The target was the eukaryotic small nuclear ribonucleoprotein Sm D2, with this sequence: QEDEEEFQKGPLSVLMHSVKNNSQVLINVRNNHKLLARVKAFDRHCNMVLENVKEMWTEVPKSGKGKKAAKPVNKDRFVSKMFLRGDSVIIVMRNP

The starting binder was a 112-residue nanobody: EVQLVESGGGLVQAGGSLRLSCVASGIRIGKPMMAWYRQPPGNERDWVATIIGDKTYYADSVKGRFTVSRDNAKNTLYLQMNSLEPEDTATYYCWDSRKDIWGQGTLVTVSS

Here is the predicted structure of the unmutated complex.
């Protein structure tokens, strides 16, 4: 609450916009996952309460056969509510 | 030195209640974000609840049963746990976002 004006103009304005408008952001996480989510709350360290999260990532299956490189497979899952620690965040973008 | 010390854990029957405390020293509990996590035996730490300002947020598995609160005069964060289930068995930790520090944990065992 006390930092609300700072966030409206500062570098965390993407998160504040999401909170105020219930709009989606795209978050790149250090485990090479992406989160498409709505931000319910955050602080200046990018710790976040997220809602309606689509977590997305790519896996390369181990073939075990060795003859061909396995094709990457896109995966996703839905998480209703998630707490994301800021030390896991690479970048936060507005969803285009 | 900033420290968080959890207490209030113990053995409780399913359906019972416990109130956990997290006493802070070297830092003031106020409006900044703090959270409760839990680590079931043999598993990773799971998020339980977050408080920021006067707003609270809960993992789906505990919503309606657990309540996080804080008492600034006692510099203490609380977790009221009601309708406990065996799946709530875990070591419970408090966490402070400003210093990114954890307490030592307090064990809760829920027997069926």
């Amino acid at each position: 609450q006390e930092d609300e004006e700072e966030f409206q103009k500062g570098p965390l304005s993407v998160l504040m916009h999401s909170v105020k408008n219930n709009s989606q952001v795209l978050i790149n996480v250090r485990n090479n996952h992406k989160l498409l989510a709505r931000v319910k709350a955050f602080d200046r360290h990018c710790n976040m309460v997220l809602e309606n999260v689509k977590e997305m990532w790519t896996e390369v299956p181990k073939s075990g056969k060795g003859k061909k490189a396995a094709k990457p497979v896109n995966k996703d899952r839905f998480v209703s509510k998630m707490f994301l620690r800021g030390d896991s965040v690479i970048i936060v973008m507005r969803n285009p | 030195e900033v420290q968080l010390v959890e207490s209030g854990g113990g053995l409780v029957q399913a359906g019972g209640s416990l109130r956990l405390s997290c006493v802070a020293s070297g830092i003031r509990i106020g409006k900044p974000m703090m959270a409760w996590y839990r680590q079931p035996p043999g598993n990773e730490r799971d998020w339980v609840a977050t408080i920021i300002g006067d707003k609270t947020y809960y993992a789906d598995s505990v919503k309606g049963r657990f309540t996080v609160s804080r008492d600034n005069a006692k510099n203490t964060l609380y977790l009221q746990m009601n309708s406990l289930e065996p799946e709530d068995t875990a070591t419970y930790y408090c966490w402070d976002s400003r210093k990114d520090i954890w307490g030592q944990g307090t064990l809760v065992t829920v027997s069926s």

All structures and binding outcomes here were model predictions, and experiments might show otherwise. Residues were numbered sequentially along each chain, not by an antibody scheme.

The site lay mainly on target strands carrying the nonpolar residues A41, F42, V49, M82 and F83. Among and around these sat the target's polar or charged K40, D43, R44, H45, N47, S80, K81, R85 and D87. In the starting design, which served as the first baseline, binder M33, Y37, W47, T50 and W95 all gathered on target F83, while CDR3 made polar contacts with target D43 and R85.

In round 1, introducing T50I into the binder sharply lowered its predicted affinity. T50, in CDR2, had rested against target V49 and F83, and the variant could not be placed reliably on the target. Isoleucine would seem to suit such nonpolar neighbours, so its extra bulk or the loss of the threonine hydroxyl may have been the difficulty.

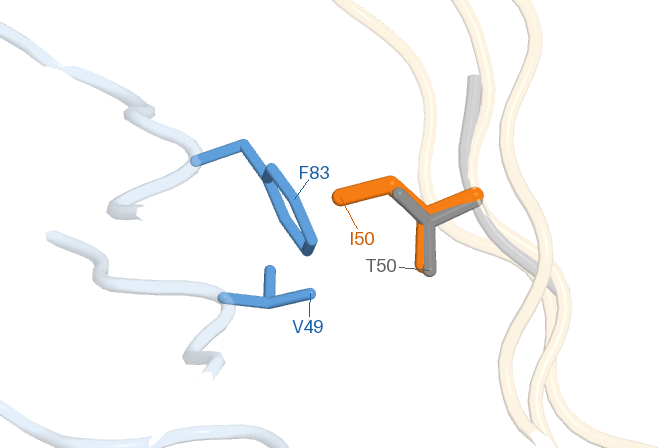
T50I overlaid on the baseline pose beside target V49 and F83, with the old side chain gray, the new one orange and target residues blue. The close-ups each come from a single predicted structure, whose polar contacts are dashed; the text counts only contacts that most of the models share.

In round 2, modelled binding after T50S was reduced. Serine still reached target F83 but lost V49, and binder M33 lost its contact with target D43. Since serine keeps the hydroxyl and lacks only a methyl group, that methyl probably supplied useful packing. With round 1, this suggested a space closely fitted to threonine.

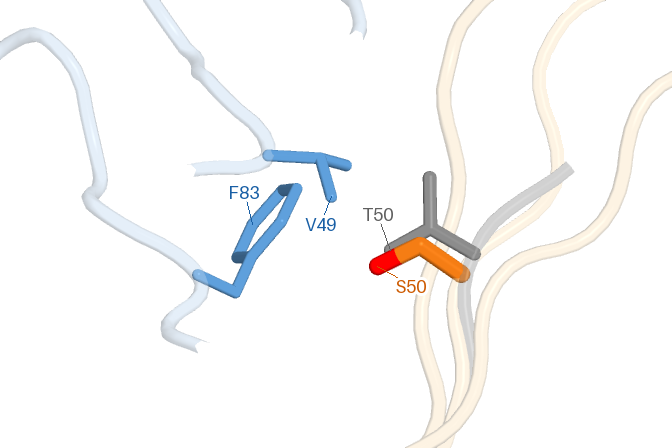
T50S shown with target V49 and F83.

Round 3 made the substitution W95Q, and the computed verdict was strongly destabilizing for binding. W95, in CDR3, had lain against target N47 and F83. No dependable complex emerged with glutamine, whose smaller, polar side chain presumably could not replace the broad face of the indole ring.

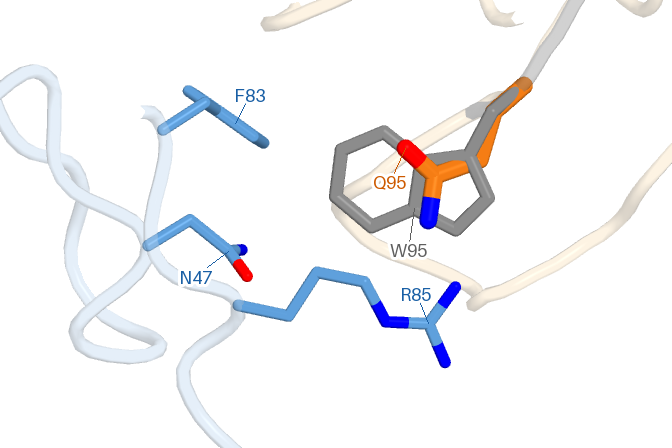
W95Q overlaid on the baseline pose, with target N47, F83 and R85.

The round 4 variant, M33I with S97N and D100Y, was predicted to be strongly affinity-lowering. M33, in CDR1, had contacted target F42, D43, N47 and F83. In CDR3, S97 had hydrogen-bonded to target D43, and D100 had formed a salt bridge with target R85. The variant's position was uncertain, and the loss could not be assigned to any one substitution.

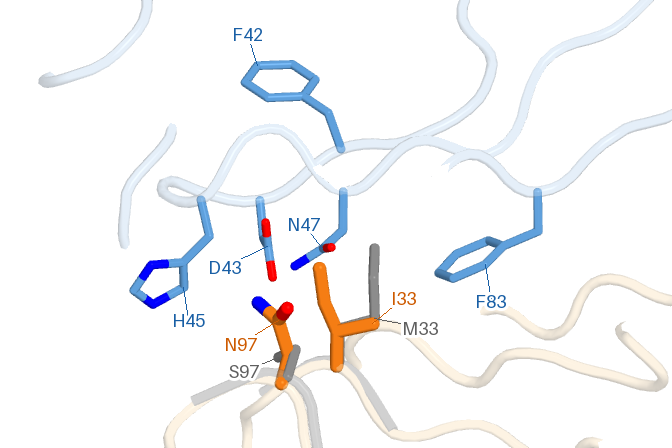
M33I and S97N on the baseline pose, with target F42, D43, H45, N47 and F83.

In round 5, introducing M33H, W95Y and D100A greatly lowered the expected affinity, leaving no trustworthy binding geometry. Two side chains that had shared target N47 and F83 changed shape and polarity, while alanine removed the charge that had paired with target R85. Any of these could have contributed.

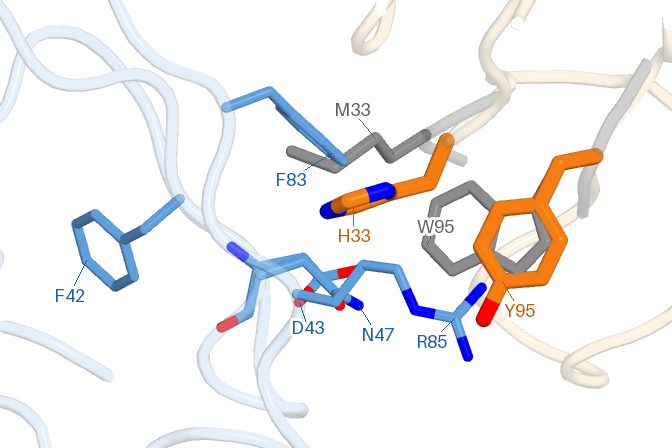
M33H and W95Y on the baseline pose, with target F42, D43, N47, F83 and R85.

In round 6, predicted binding after M33I alone was greatly reduced, and the binder had no well-defined placement. Methionine is long and flexible, whereas isoleucine branches next to the backbone and probably could not follow the surface from target F42 to F83. This substitution was enough to cause a large loss, though that did not clear its companions in round 4.

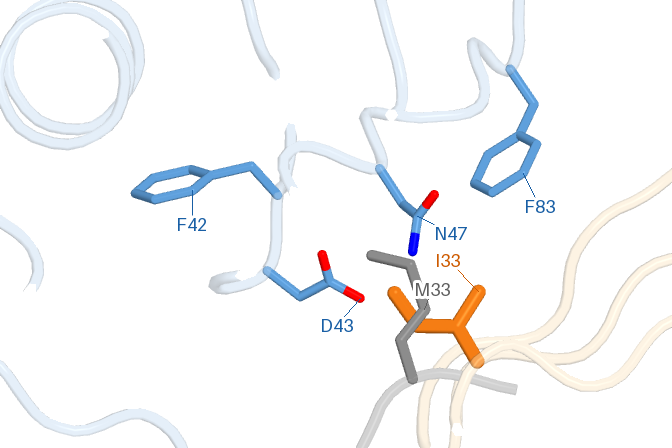
M33I shown with target F42, D43, N47 and F83.

Round 7 combined I52R, S97R and R98K, which were computed to be strongly destabilizing for binding. I52, in CDR2, had only grazed target A41, F42 and D43, and R98, in CDR3, had brushed target H45. Arginine at 97 might in principle have paired with target D43, but no reliable complex was found. Crowding or added positive charge near target R44 offered possible explanations.

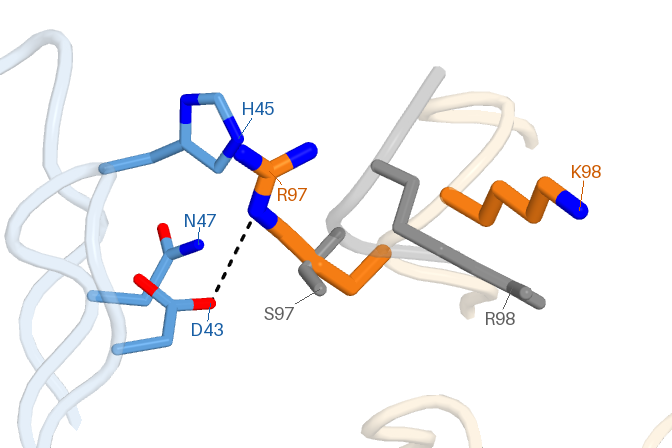
S97R and R98K shown with target D43, H45 and N47.

The round 8 variant, Y57F, was predicted to be affinity-enhancing. This CDR2 ring lay against target A41 and V49 both before and after, so the contacts did not explain the gain. Removing the hydroxyl may have made the ring a better match for those nonpolar side chains. Y57F was carried into the new baseline.

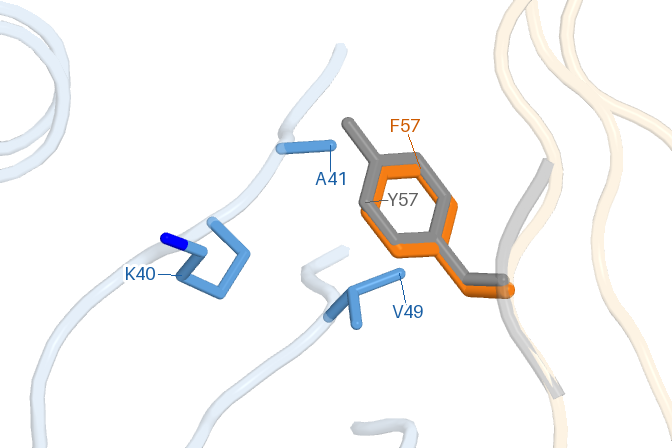
Y57F shown with target K40, A41 and V49.

In round 9, introducing W95Y into that baseline steeply lowered its modelled affinity. The packing against target N47 and F83 gave way to an uncertain arrangement. With both glutamine and tyrosine disfavored, the position appeared to need the size and shape of tryptophan, beyond simply an aromatic ring.

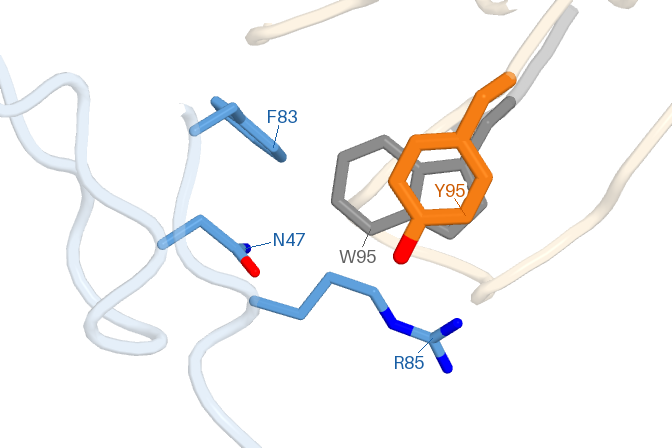
W95Y shown with target N47, F83 and R85.

In round 10, computed binding after T50W was much reduced, with no credible fit to the target. The large indole probably could not be accommodated where threonine had met target V49 and F83. Both larger replacements at this position had fared very poorly, and the smaller serine less so.

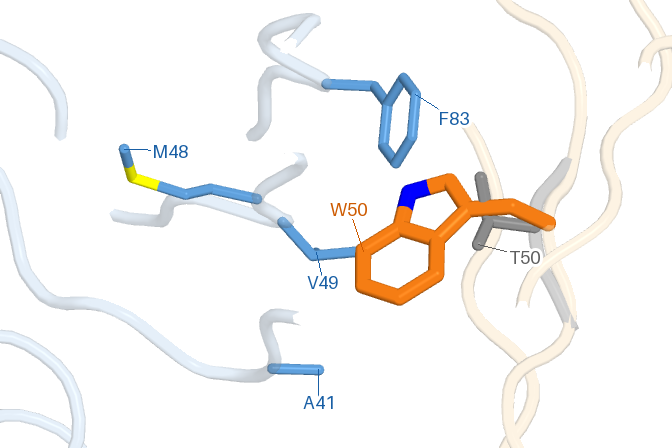
T50W overlaid on the baseline pose, with target A41, M48, V49 and F83.

Round 11 repeated M33I, now alongside binder F57, and the predicted verdict was strongly destabilizing for binding. Once more the complex could not be defined without methionine against target F42, D43, N47 and F83. The gain in CDR2 evidently had not made this CDR1 substitution tolerable.

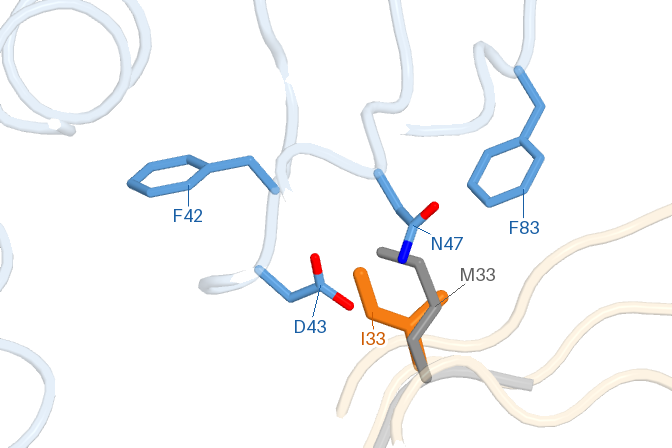
M33I beside target F42, D43, N47 and F83.

The round 12 variant, M33F with W95Q and S97G, was modelled as strongly affinity-lowering and had no settled placement. It altered two partners of target F83 and removed the hydroxyl available to target D43. W95Q had already been very costly alone, so little could be inferred about the other two substitutions.

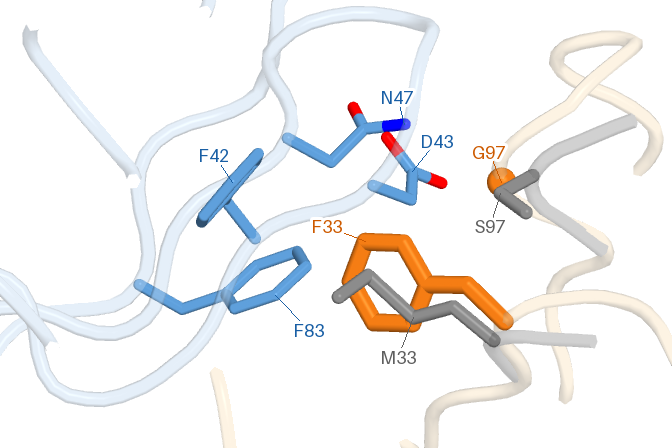
M33F and S97G on the baseline pose, with target F42, D43, N47 and F83.

In round 13, introducing I52M, F57L and Y58Q into CDR2 greatly lowered predicted affinity. F57 had covered target A41 and V49, whereas I52 had made only glancing contacts and Y58 had just reached target K81. Losing the ring at 57 was a plausible cause, but the substitutions were not separated and there was no dependable structure to inspect.

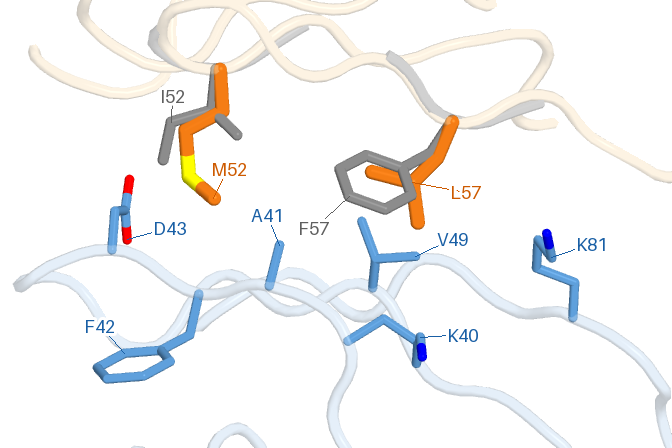
F57L and I52M on the baseline pose, with target K40, A41, F42, D43, V49 and K81.

In round 14, expected binding after D100E was reduced. D100 had held a salt bridge with target R85 despite lying near the like-charged target D87. Glutamate kept the charge but made no consistent target contact, suggesting that its extra methylene misplaced the carboxylate. A new hydrogen bond from binder framework residue Y37 to target R85 did not make up the difference.

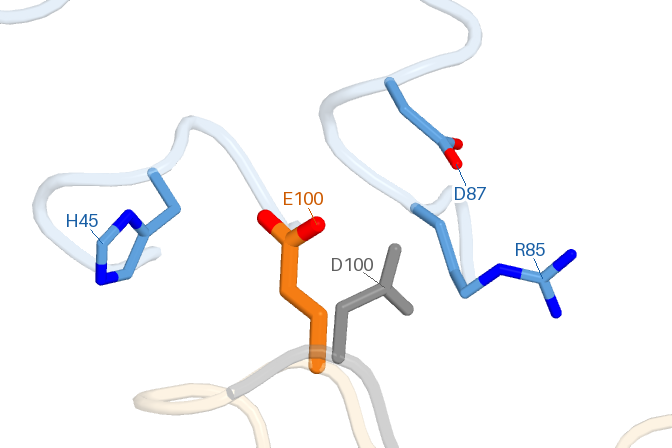
D100E shown with target H45, R85 and D87.

Round 15 made the substitution F57I, computed to be strongly destabilizing for binding. The binder could no longer be positioned with any certainty. Isoleucine is also nonpolar, so target A41 and V49 seemed to favor the reach or flat face that phenylalanine and tyrosine share.

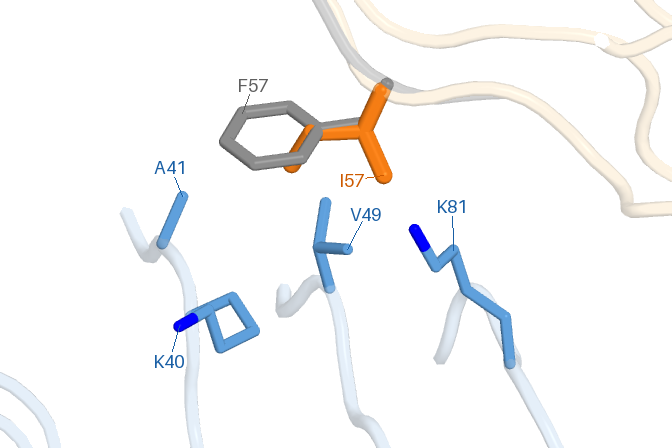
F57I overlaid on the baseline pose, with target K40, A41, V49 and K81.

The round 16 variant, F57L with S97G and R98N, was predicted to be strongly affinity-lowering, and its geometry was unresolved. It gave up the ring on target A41 and V49, the serine bonded to target D43 and the arginine skimming target H45. This fitted a preference for an aromatic residue at 57 without isolating it.

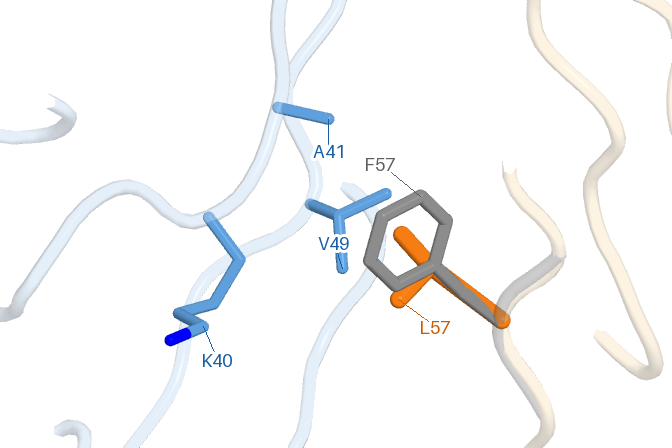
F57L overlaid on the baseline pose, with target K40, A41 and V49.

In round 17, introducing P32N, I52T and K55R raised the binder's modelled affinity. In CDR2, K55 had made no lasting target contact, whereas R55 hydrogen-bonded to the backbone of target K40, perhaps helped by arginine's longer reach and multiple donors. T52 retained only a light touch on target A41, and CDR1 position 32 had no regular partner before or after. The new bond was a plausible contributor, but the gain belonged to the set, and all three substitutions entered the baseline.

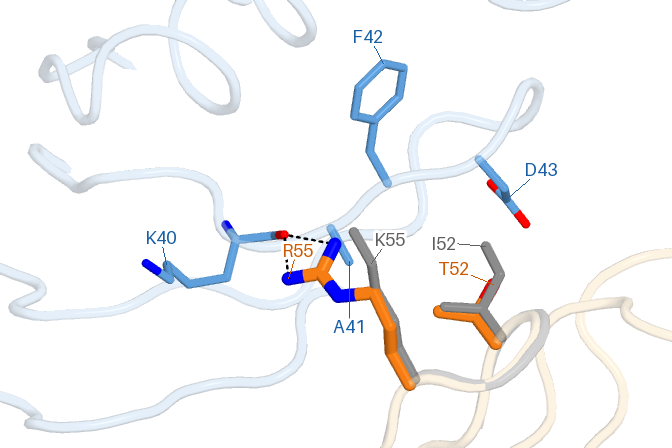
I52T and K55R shown with target K40, A41, F42 and D43.

In round 18, predicted binding after R98E was improved. Arginine had merely brushed target H45, while glutamate hydrogen-bonded to it and formed a salt bridge with target R44. Matching the charge of this target loop apparently outweighed two possible costs: E98 sat near the acidic target D43, and binder Y37 lost its packing against target F83. R98E joined the baseline.

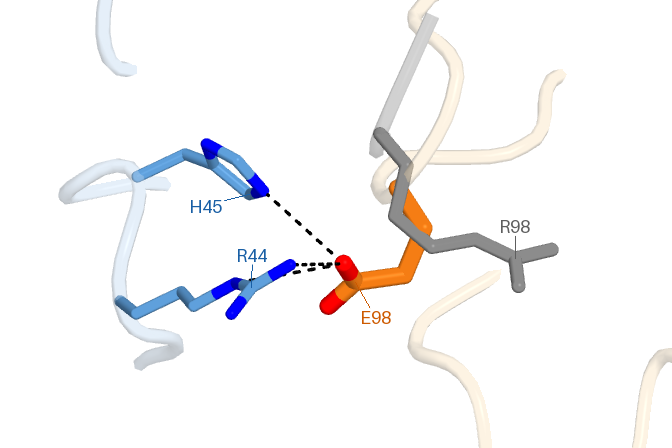
R98E shown with target R44 and H45.

Round 19 combined R55K, S97D and D100L, and the computed verdict was strongly destabilizing for binding, with no reliable complex. The substitutions removed the arginine bonded to target K40, put an acid where serine had met target D43, and took away the charged partner of target R85. Each was a chemically reasonable source of loss, but their shares were unknown.

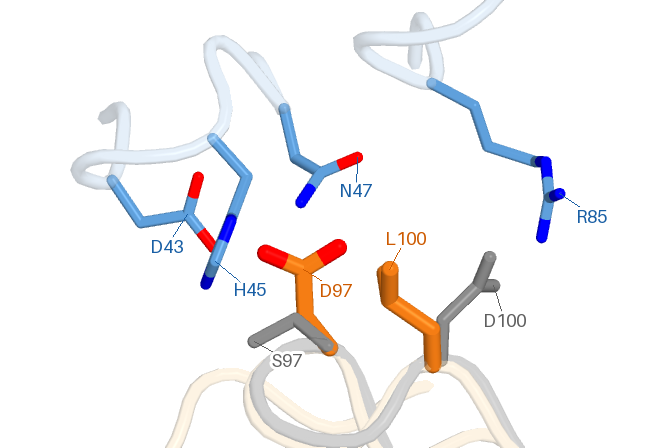
D100L and S97D on the baseline pose, with target D43, H45, N47 and R85.

The best design overall was the round 18 baseline, carrying P32N, I52T, K55R, Y57F and R98E. Its interface was modelled with confidence, and it was predicted to bind far better than the starting nanobody.

Its sequence was: EVQLVESGGGLVQAGGSLRLSCVASGIRIGKNMMAWYRQPPGNERDWVATITGDRTFYADSVKGRFTVSRDNAKNTLYLQMNSLEPEDTATYYCWDSEKDIWGQGTLVTVSS

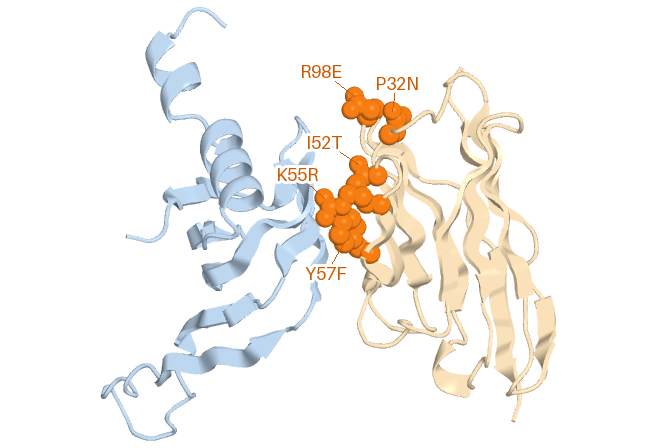
The whole final complex, with the target pale blue, the binder pale orange and side chains that differ from the start as orange spheres.

Taken together, the predictions favored a closely fitted core around target F83, built from the binder's flexible M33, small branched T50 and broad W95. Binder framework residues W47 and W102 added packing against target K81 to F83 and R85 respectively, though neither was varied. Over target A41 and V49, they favored an aromatic ring at binder position 57, with phenylalanine the best of those tried.

Around that core, the favored design matched polar partners: binder E98 with target R44 and H45, and the short acid D100 with target R85. It also paired binder S97 with target D43 and binder R55 with the backbone of target K40, although those two positions were only changed in combinations. The predictions argued against resizing binder T50, replacing W95 with smaller residues, putting isoleucine at 33 or 57, or lengthening D100. Every predicted gain left the core residues in place and adjusted the side chains around them.